Scientist: The target is a HEPN domain-containing protein from Micrococcales: MASKTLEIFNRLVAQTYELEAAASSAEVEGPPGIAPILRRSAFLLTVAALDSYFHERAISLLGECAKKGGEDAQRVASYVGKSVSEVSSDLGSSYIRLQLSFKTLVAPKNIDKFLMALGHSAEDAWLAVAFNLSSRPDRLRRYLEIVYDRRNQIAHEADWDVARFDFRPMERAHLEDCLLAVTNLVEKFDQYLEANK

The starting binder is a nanobody: QVQLVESGGGSVQAGGSLRLSCAASGSISSLDFLGWYRQAPGKQRELVAAIVDGVDIYYADFVKGRFTISRDNAKNTVYLQMNSLKPEDTAVYYCKADKRLGPDSLLTISYWGQGTQVTVSS

Computed backbone of the complex, before any changes:
């Protein structure tokens, strides 16, 4: 059964497919210079949707863990840097959301810490997800690093390529591959998290 | 395009053994994923065992220790040796092969067999 957070993620991704459709139309009907701008925007929104997915899943699952008490509440308290009483309180979800707002959860090391705070073996989680993507954990980790680096090139360098004295290309195939791969990865992570609550 | 044909299914008593074969119409040495899935009635298809990137072998927790995946590149065939079979192993077993779209891509072209029935009676 798909989580509510996965449904929200899918709705966000649908907007990025609309941007790709607009970019493809612009290549045919003009103006031709808008297509790569639309695709860079779609890529940024895809990474934002991915990061938002992990943030909202983390807030929900860590909140549930904090309410269980015991070792679960202790792991959550340690992870967010608060006391057990604070994370177990009526304001617990607010404390968790605030602490996670400082983290990029696209980064594999931050996903590891989140999984361990849930009481999971990060190694076993990555194996399960990778296995269901016909892949290996190191390929998944490297893919997320590539996606995050590309996002930083757009966000911090305006996607300018010094060696070419021009903007980096953003082609349909690269964006479409990213959208499909990110969607598949999120679906398999969601399946893992639901099965191992 | 690669065609996959499973064989070796059948009925067996609990505690028995079966060996499934998946014959490919082309070279399996160039494929990036070779795996076995199963689907019991009313359930979702689930991964049983796989060979990833030619060297990494994975087994699902429910079959670890009882099943062995292997391949014969010369015969373009993937095998699943199933020992100590339980009634819970009753399912249609599917062979899957993937070709990755690029070295770092998470996307693949997938080929599926038609499935072979395994029935384990108590």
């Amino acid at each position: 059964m798909a989580s509510k957070t996965l449904e929200i993620f899918n709705r966000l991704v649908a907007q990025t497919y609309e941007l790709e459709a607009a970019a493809s139309s612009a290549e045919v009907e003009g103006p031709p210079g808008i297509a790569p701008i639309l695709r860079r925007s779609a890529f940024l929104l895809t990474v934002a949707a991915l990061d938002s997915y992990f943030h909202e899943r983390a807030i929900s699952l860590l909140g549930e863990c904090a309410k269980k008490g015991g070792e679960d509440a202790q792991r959550v308290a340690s992870y967010v840097g608060k006391s057990v009483s604070e994370v177990s309180s009526d304001l617990g979800s607010s404390y968790i959301r605030l602490q996670l707002s400082f983290k990029t959860l696209v980064a594999p090391k931050n996903i590891d810490k989140f999984l361990m705070a849930l009481g999971h073996s990060a190694e076993d989680a990555w194996l399960a997800v990778a296995f269901n993507l016909s892949s290996r954990p190191d390929r998944l980790r490297r893919y997320l690093e590539i996606v995050y680096d590309r996002r930083n090139q757009i966000a911090h360098e305006a996607d300018w390529d010094v060696a070419r004295f021009d903007f980096r290309p953003m082609e349909r195939a690269h964006l479409e591959d990213c959208l499909l791969a990110v969607t598949n990865l999120v679906e398999k992570f969601d399946q893992y998290l639901e099965a191992n609550k | 395009q690669v065609q996959l044909v499973e064989s070796g299914g059948g009925s067996v008593q609990a505690g028995g053994s079966l060996r499934l074969s998946c014959a490919a119409s082309g070279s399996i040495s160039s494929l990036d994923f070779l795996g076995w899935y199963r689907q019991a009635p009313g359930k979702q298809r689930e991964l049983v065992a796989a060979i990833v990137d030619g060297v990494d072998i994975y087994y699902a927790d429910f079959v670890k220790g009882r099943f062995t995946i292997s391949r014969d590149n010369a015969k373009n065939t993937v095998y699943l040796q199933m020992n100590s079979l339980k009634p819970e192993d009753t399912a249609v077993y599917y062979c899957k092969a993937d070709k990755r779209l690029g070295p770092d891509s998470l996307l693949t072209i997938s080929y599926w067999g038609q499935g072979t029935q395994v029935t384990v009676s108590s």

Where is the site?

Colleague: It spans the target's helical residues L127 to L133, the S134–S135–R136 loop, a helical stretch from P137 to I146, and another from D177 to L185. Numbering is sequential along each chain, with no antibody scheme, so residues we mention below 127 are the binder's and the rest are the target's. All structures and binding effects here come from computation, not measurement. Each mutant is compared with the parent, the best design so far.

Scientist: What does L107→I do? That CDR3 leucine rests against the target's D177, L180 and A181.

Colleague: It ranks worse, and the binder has no reliable placement. Isoleucine is just as hydrophobic but branches nearer the backbone, so shape probably matters here.

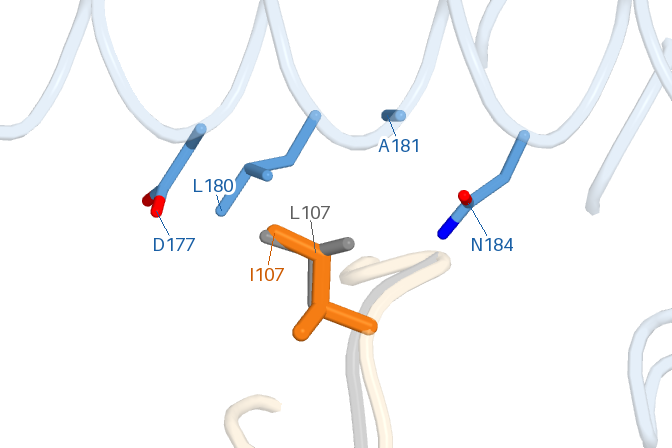
L107→I beside D177, L180, A181 and N184, with the old side chain gray, the new one orange and target residues blue. Throughout, dashed lines are the polar contacts of just the one model drawn; the discussion ignores those that don't recur across predictions.

Scientist: And D56→M in CDR2? The aspartate lies against R136 and forms a salt bridge with it.

Colleague: That is predicted to stabilize the complex, and the mutant becomes the parent. Methionine gives up the bridge but still touches R136 and also reaches F131. Covering that aromatic ring seems worth more than the charge pair.

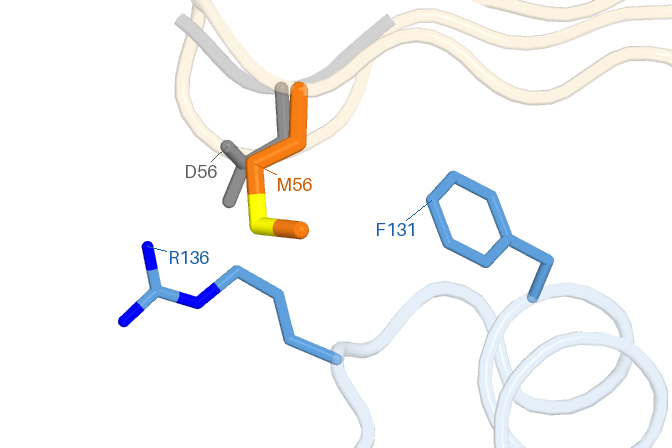
D56→M with the target's F131 and R136.

Scientist: What about I109→Y, at a CDR3 position with no steady target contact?

Colleague: A predicted loss. Tyrosine finds no lasting partner either, and the binder's A50 loses touch with F131. Any effect is presumably indirect.

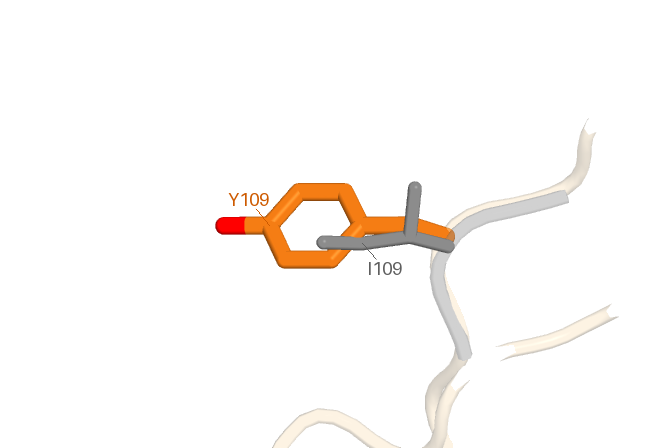
I109→Y, with no target residue near enough to draw.

Scientist: Take F33→Q/Y58→P/L106→Q. F33 in CDR1 touches S134, Y58 in CDR2 meets F131, and L106 in CDR3 sits among R139, L140, Y143 and A181.

Colleague: It ranks far worse, with no dependable pose. Large hydrophobic side chains disappear and proline may distort the strand, but the changes can't be judged separately.

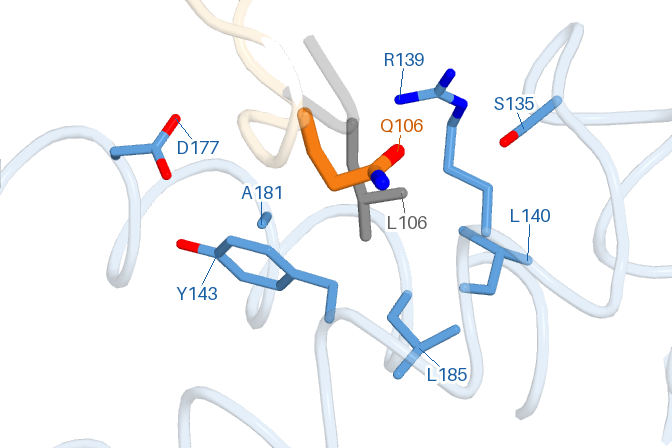
L106→Q amid target residues including R139, L140, Y143 and A181.

Scientist: How does D98→T fare? This CDR3 aspartate nestles against S134 and hydrogen-bonds to it.

Colleague: The predicted loss is large. Threonine only grazes S134, and the hydrogen bond is gone. Y58 gains contact with L127 and D104 with I146, while A50 leaves F131. The carboxylate probably anchors the serine in a way threonine can't.

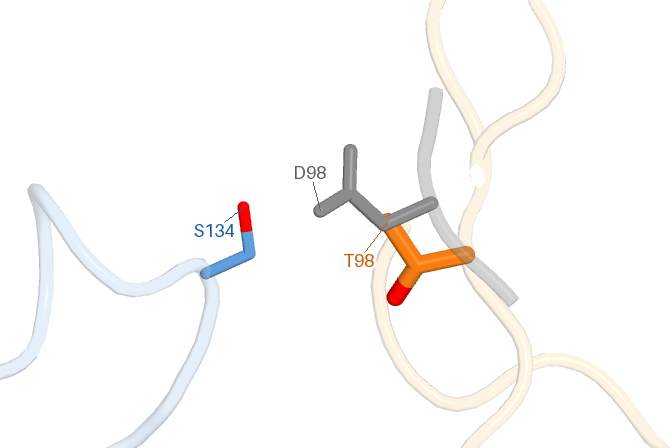
D98→T next to the target's S134.

Scientist: Consider V52→F/K96→Y/D104→R. V52 in CDR2 contacts F131, S135 and R136. In CDR3, K96 hydrogen-bonds to S134 and D104 brushes Y143.

Colleague: Together they are predicted to destabilize the complex greatly, leaving its geometry uncertain. Crowding at 52, a lost hydrogen bond at 96 or added positive charge near the target's arginines could each contribute.

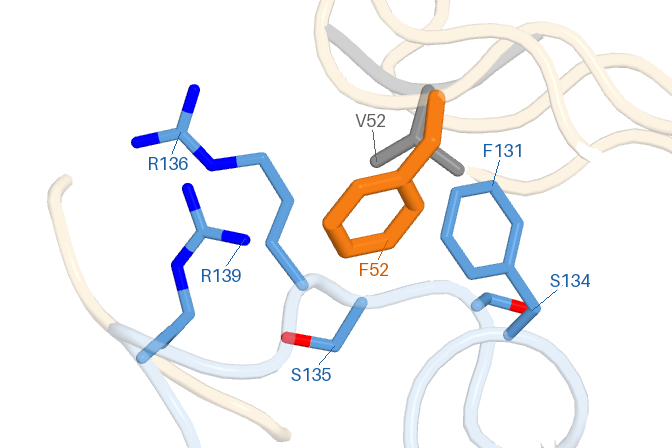
V52→F laid onto the parent's pose, with F131, the S134–R136 loop and R139.

Scientist: What happens with L107→M, again at the leucine against D177, L180 and A181?

Colleague: It ranks worse. Methionine keeps only the contact with L180. Taken with the isoleucine result, this suggests leucine's forked tip fits this helix particularly well.

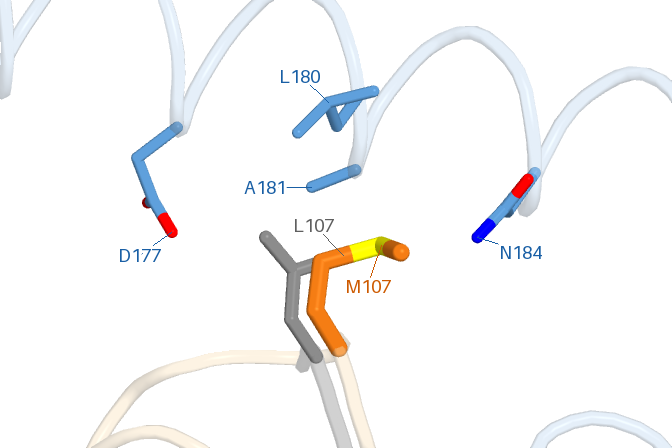
L107→M beside D177, L180, A181 and N184.

Scientist: And D53→I? That CDR2 aspartate forms salt bridges with R136 and R139.

Colleague: It ranks far worse, and no clear binding mode emerges. Isoleucine can't pair with either arginine. Unlike D56, this aspartate appears to supply a charge the interface depends on.

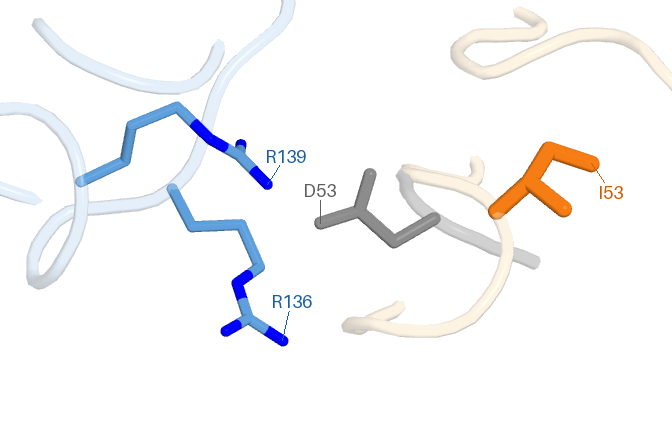
D53→I laid onto the parent's pose, with R136 and R139.

Scientist: What of F33→E/A50→L/D98→N? F33 touches S134, A50 in CDR2 touches F131, and D98 hydrogen-bonds to S134.

Colleague: A large predicted loss, without a trustworthy pose. The mutant trades a ring for a charge, adds bulk beside F131 and neutralizes a partner of S134. Any of these might be responsible.

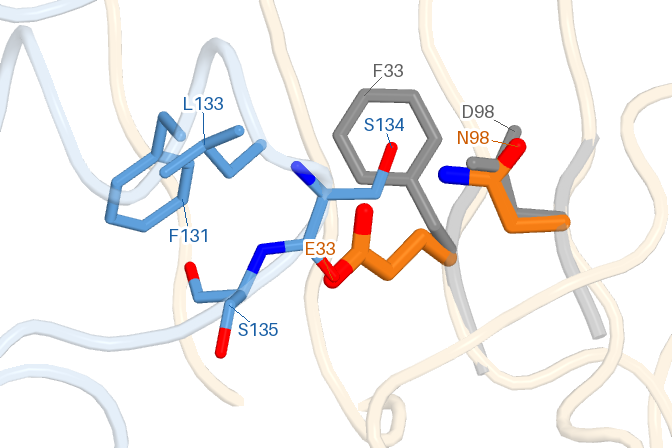
F33→E/D98→N laid onto the parent's pose, near F131, L133, S134 and S135.

Scientist: How about R100→W in CDR3? The arginine lies against the target's R139, positive charge beside positive charge.

Colleague: A predicted gain, and this mutant takes over as parent. Tryptophan lies along R136 and R139 and hydrogen-bonds to the backbone of S134. The backbone of S105 gains a hydrogen bond to R139, although D53 loses its bridge to that arginine. The likely benefit is replacing repulsion with an aromatic face, which suits arginine neighbors.

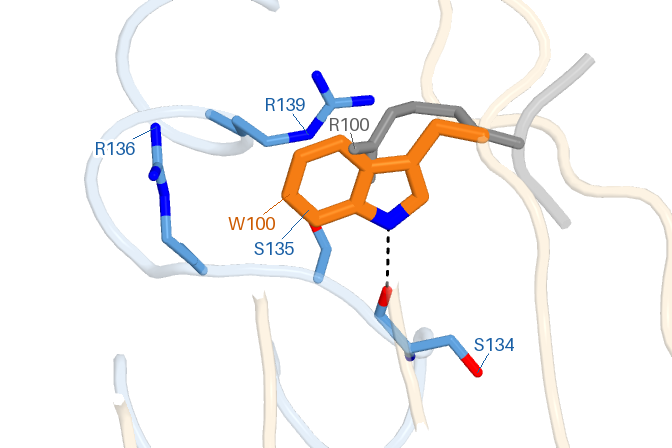
R100→W with S134, S135, R136 and R139.

Scientist: Does L31→M matter? That CDR1 leucine has no persistent contact with the target.

Colleague: It ranks about the same, so the parent stays. Methionine also remains off the interface, which may explain the tolerance.

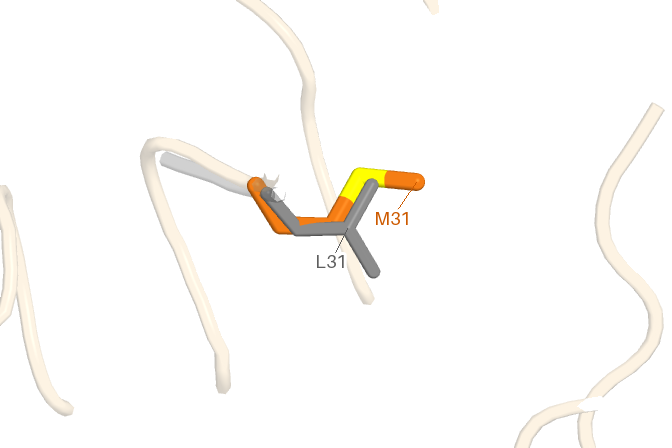
L31→M, with no target residue within drawing range.

Scientist: Now D53→T/S105→D/L106→I. D53 pairs with R136. S105 in CDR3 hydrogen-bonds to D177 and, through its backbone, to R139. L106 contacts R139, L140 and Y143.

Colleague: This is predicted to destabilize the complex severely, and the binder's position is unresolved. It removes a salt bridge, puts an acid near the acidic D177 and reshapes a packed side chain. Their shares are unknown.

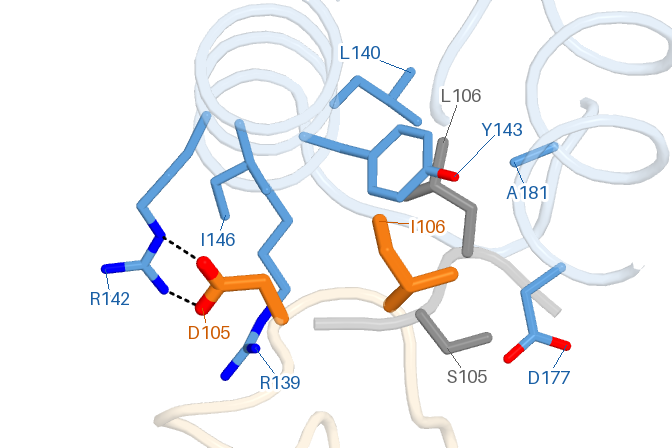
S105→D/L106→I among target residues including R139, L140, Y143 and D177.

Scientist: And I28→L/L101→I/T108→S? I28 in CDR1 and L101 in CDR3 have no steady target partners, while T108 skims L133 and S134.

Colleague: The prediction is essentially unchanged, and none is carried forward. The new side chains make no lasting target contact, though W100 picks up S135. These look like mild changes at the margins.

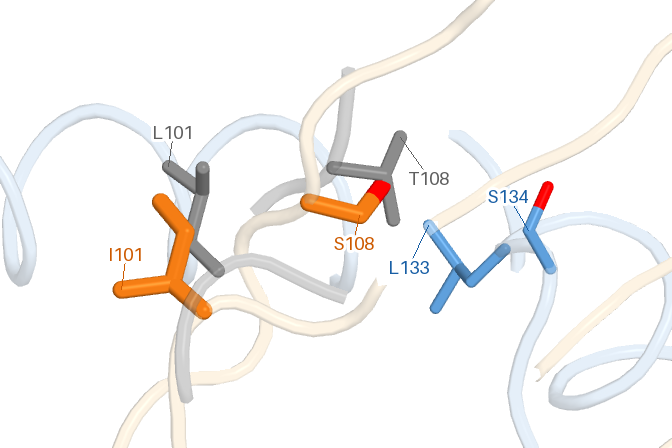
L101→I/T108→S with the target's L133 and S134.

Scientist: What about D53→E/Y58→H/D98→R? D53 bridges to R136, Y58 now covers L127, A128 and F131, and D98 hydrogen-bonds to S134.

Colleague: It ranks far worse, with no credible placement. Glutamate keeps the charge at a longer reach, histidine offers less hydrophobic surface, and arginine reverses the charge facing S134. D98 is a suspect, given the threonine result, but it isn't isolated here.

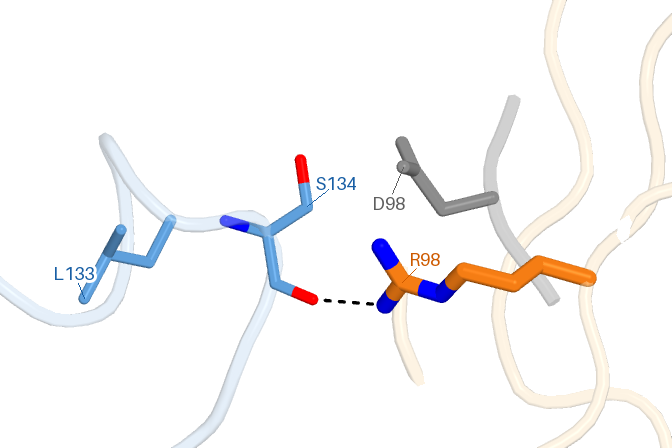
D98→R near L133 and S134.

Scientist: Take W100→G/P103→L/L107→N, all in CDR3. W100 contacts R136, R139 and the S134 backbone, P103 lightly touches R139, and L107 meets D177, L180 and A181.

Colleague: The predicted loss is large, and the complex is poorly defined. Stripping the tryptophan ring and making 107 polar plausibly costs packing, while losing proline may loosen the loop.

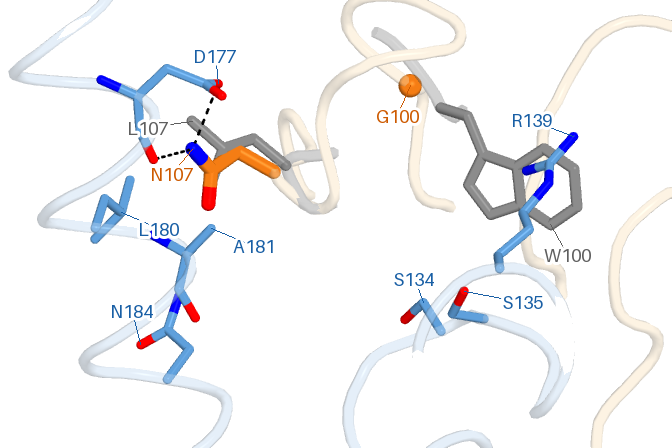
W100→G/L107→N with target residues including S134, R139, D177 and L180.

Scientist: How does Y58→K/D104→N/S105→G compare? Y58 covers L127, A128 and F131. D104 now bridges to R142 and touches I146, and S105 bonds to R139 and D177.

Colleague: It ranks far worse, and no convincing pose appears. A charge replaces the ring on a hydrophobic patch, and the side chains pairing with R142 and D177 are gone. No single change can be blamed.

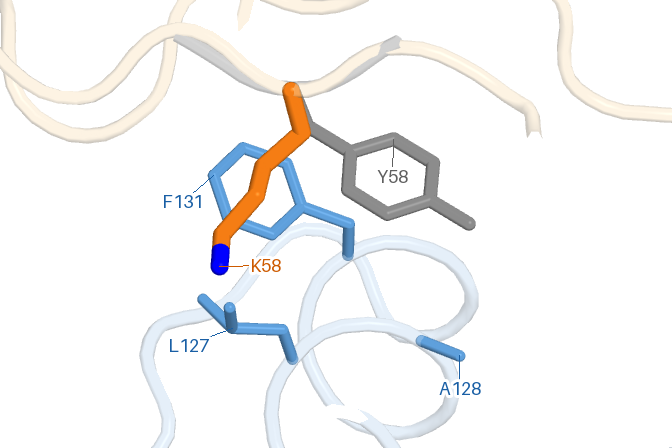
Y58→K laid onto the parent's pose, with L127, A128 and F131.

Scientist: And G102→P? This CDR3 glycine makes only a glancing contact with R139.

Colleague: It is predicted to destabilize the complex. Proline has no steady target contact. W100 gains S135, but A50 loses F131, V52 loses R136 and Y58 loses A128. A stiffer backbone may shift how the whole binder sits.

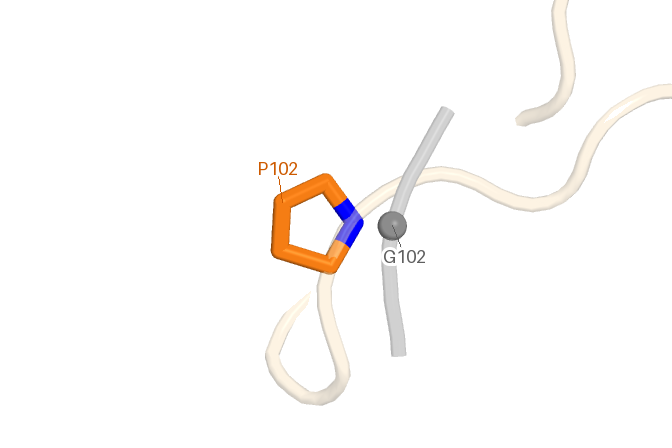
G102→P, with no target residue close enough to show.

Scientist: What about I28→L/V52→A/S105→R? I28 is away from the interface, V52 touches F131 and R136, and S105 bonds to D177 and R139.

Colleague: It ranks better and becomes the parent. R105 forms a salt bridge with D177 and keeps the backbone bond to R139. A52 retains valine's partners, and L28 stays clear of the target. F33 and W100 gain S135, while L106 trades R139 for L185. The new charge pair is an appealing explanation, but none of these changes is tested alone.

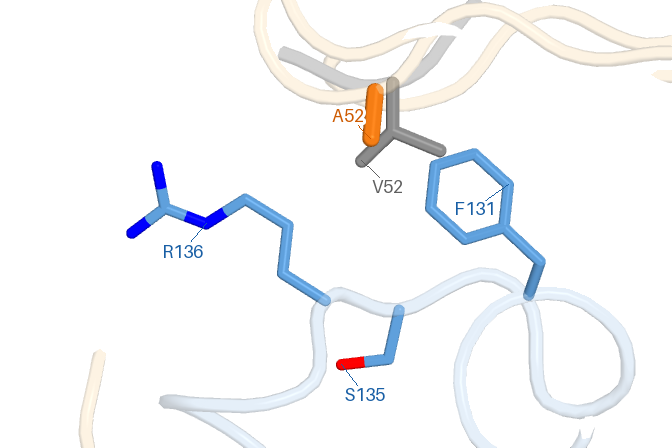
V52→A with F131, S135 and R136.

Scientist: Which design comes out best overall?

Colleague: That one, carrying I28→L/V52→A/D56→M/R100→W/S105→R. It ranks far better than the start, and its interface is predicted with confidence.

Its sequence is: QVQLVESGGGSVQAGGSLRLSCAASGSLSSLDFLGWYRQAPGKQRELVAAIADGVMIYYADFVKGRFTISRDNAKNTVYLQMNSLKPEDTAVYYCKADKWLGPDRLLTISYWGQGTQVTVSS

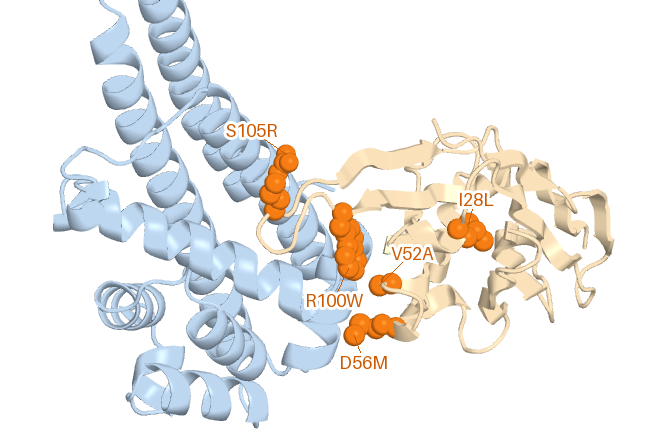
The whole final complex, with the target pale blue, the binder pale orange and side chains that differ from the start as orange spheres.

Scientist: So what does this target want from a binder?

Colleague: The predictions favor hydrophobic cover around F131, supplied by F33, the framework's L47, A50, A52, M56 and Y58. They favor hydrogen-bond partners for S134, especially aspartate at 98, alongside K96. Near R136 and R139, they prefer an aspartate at 53 and an aromatic ring over arginine at 100. Against the helices, L106 sits among L140, Y143, A181 and L185, and leucine outranks isoleucine and methionine at 107. Arginine at 105 complements D177, though its support comes only from a combined mutant.

They argue against removing the aspartate at 53 or 98, putting proline at 102 or placing tyrosine at 109. Less certainly, since the evidence is from combined changes, they discourage bulk at 50 and 52 and polar replacements at 33, 58 and 106. Whether any of these designs really binds remains unknown.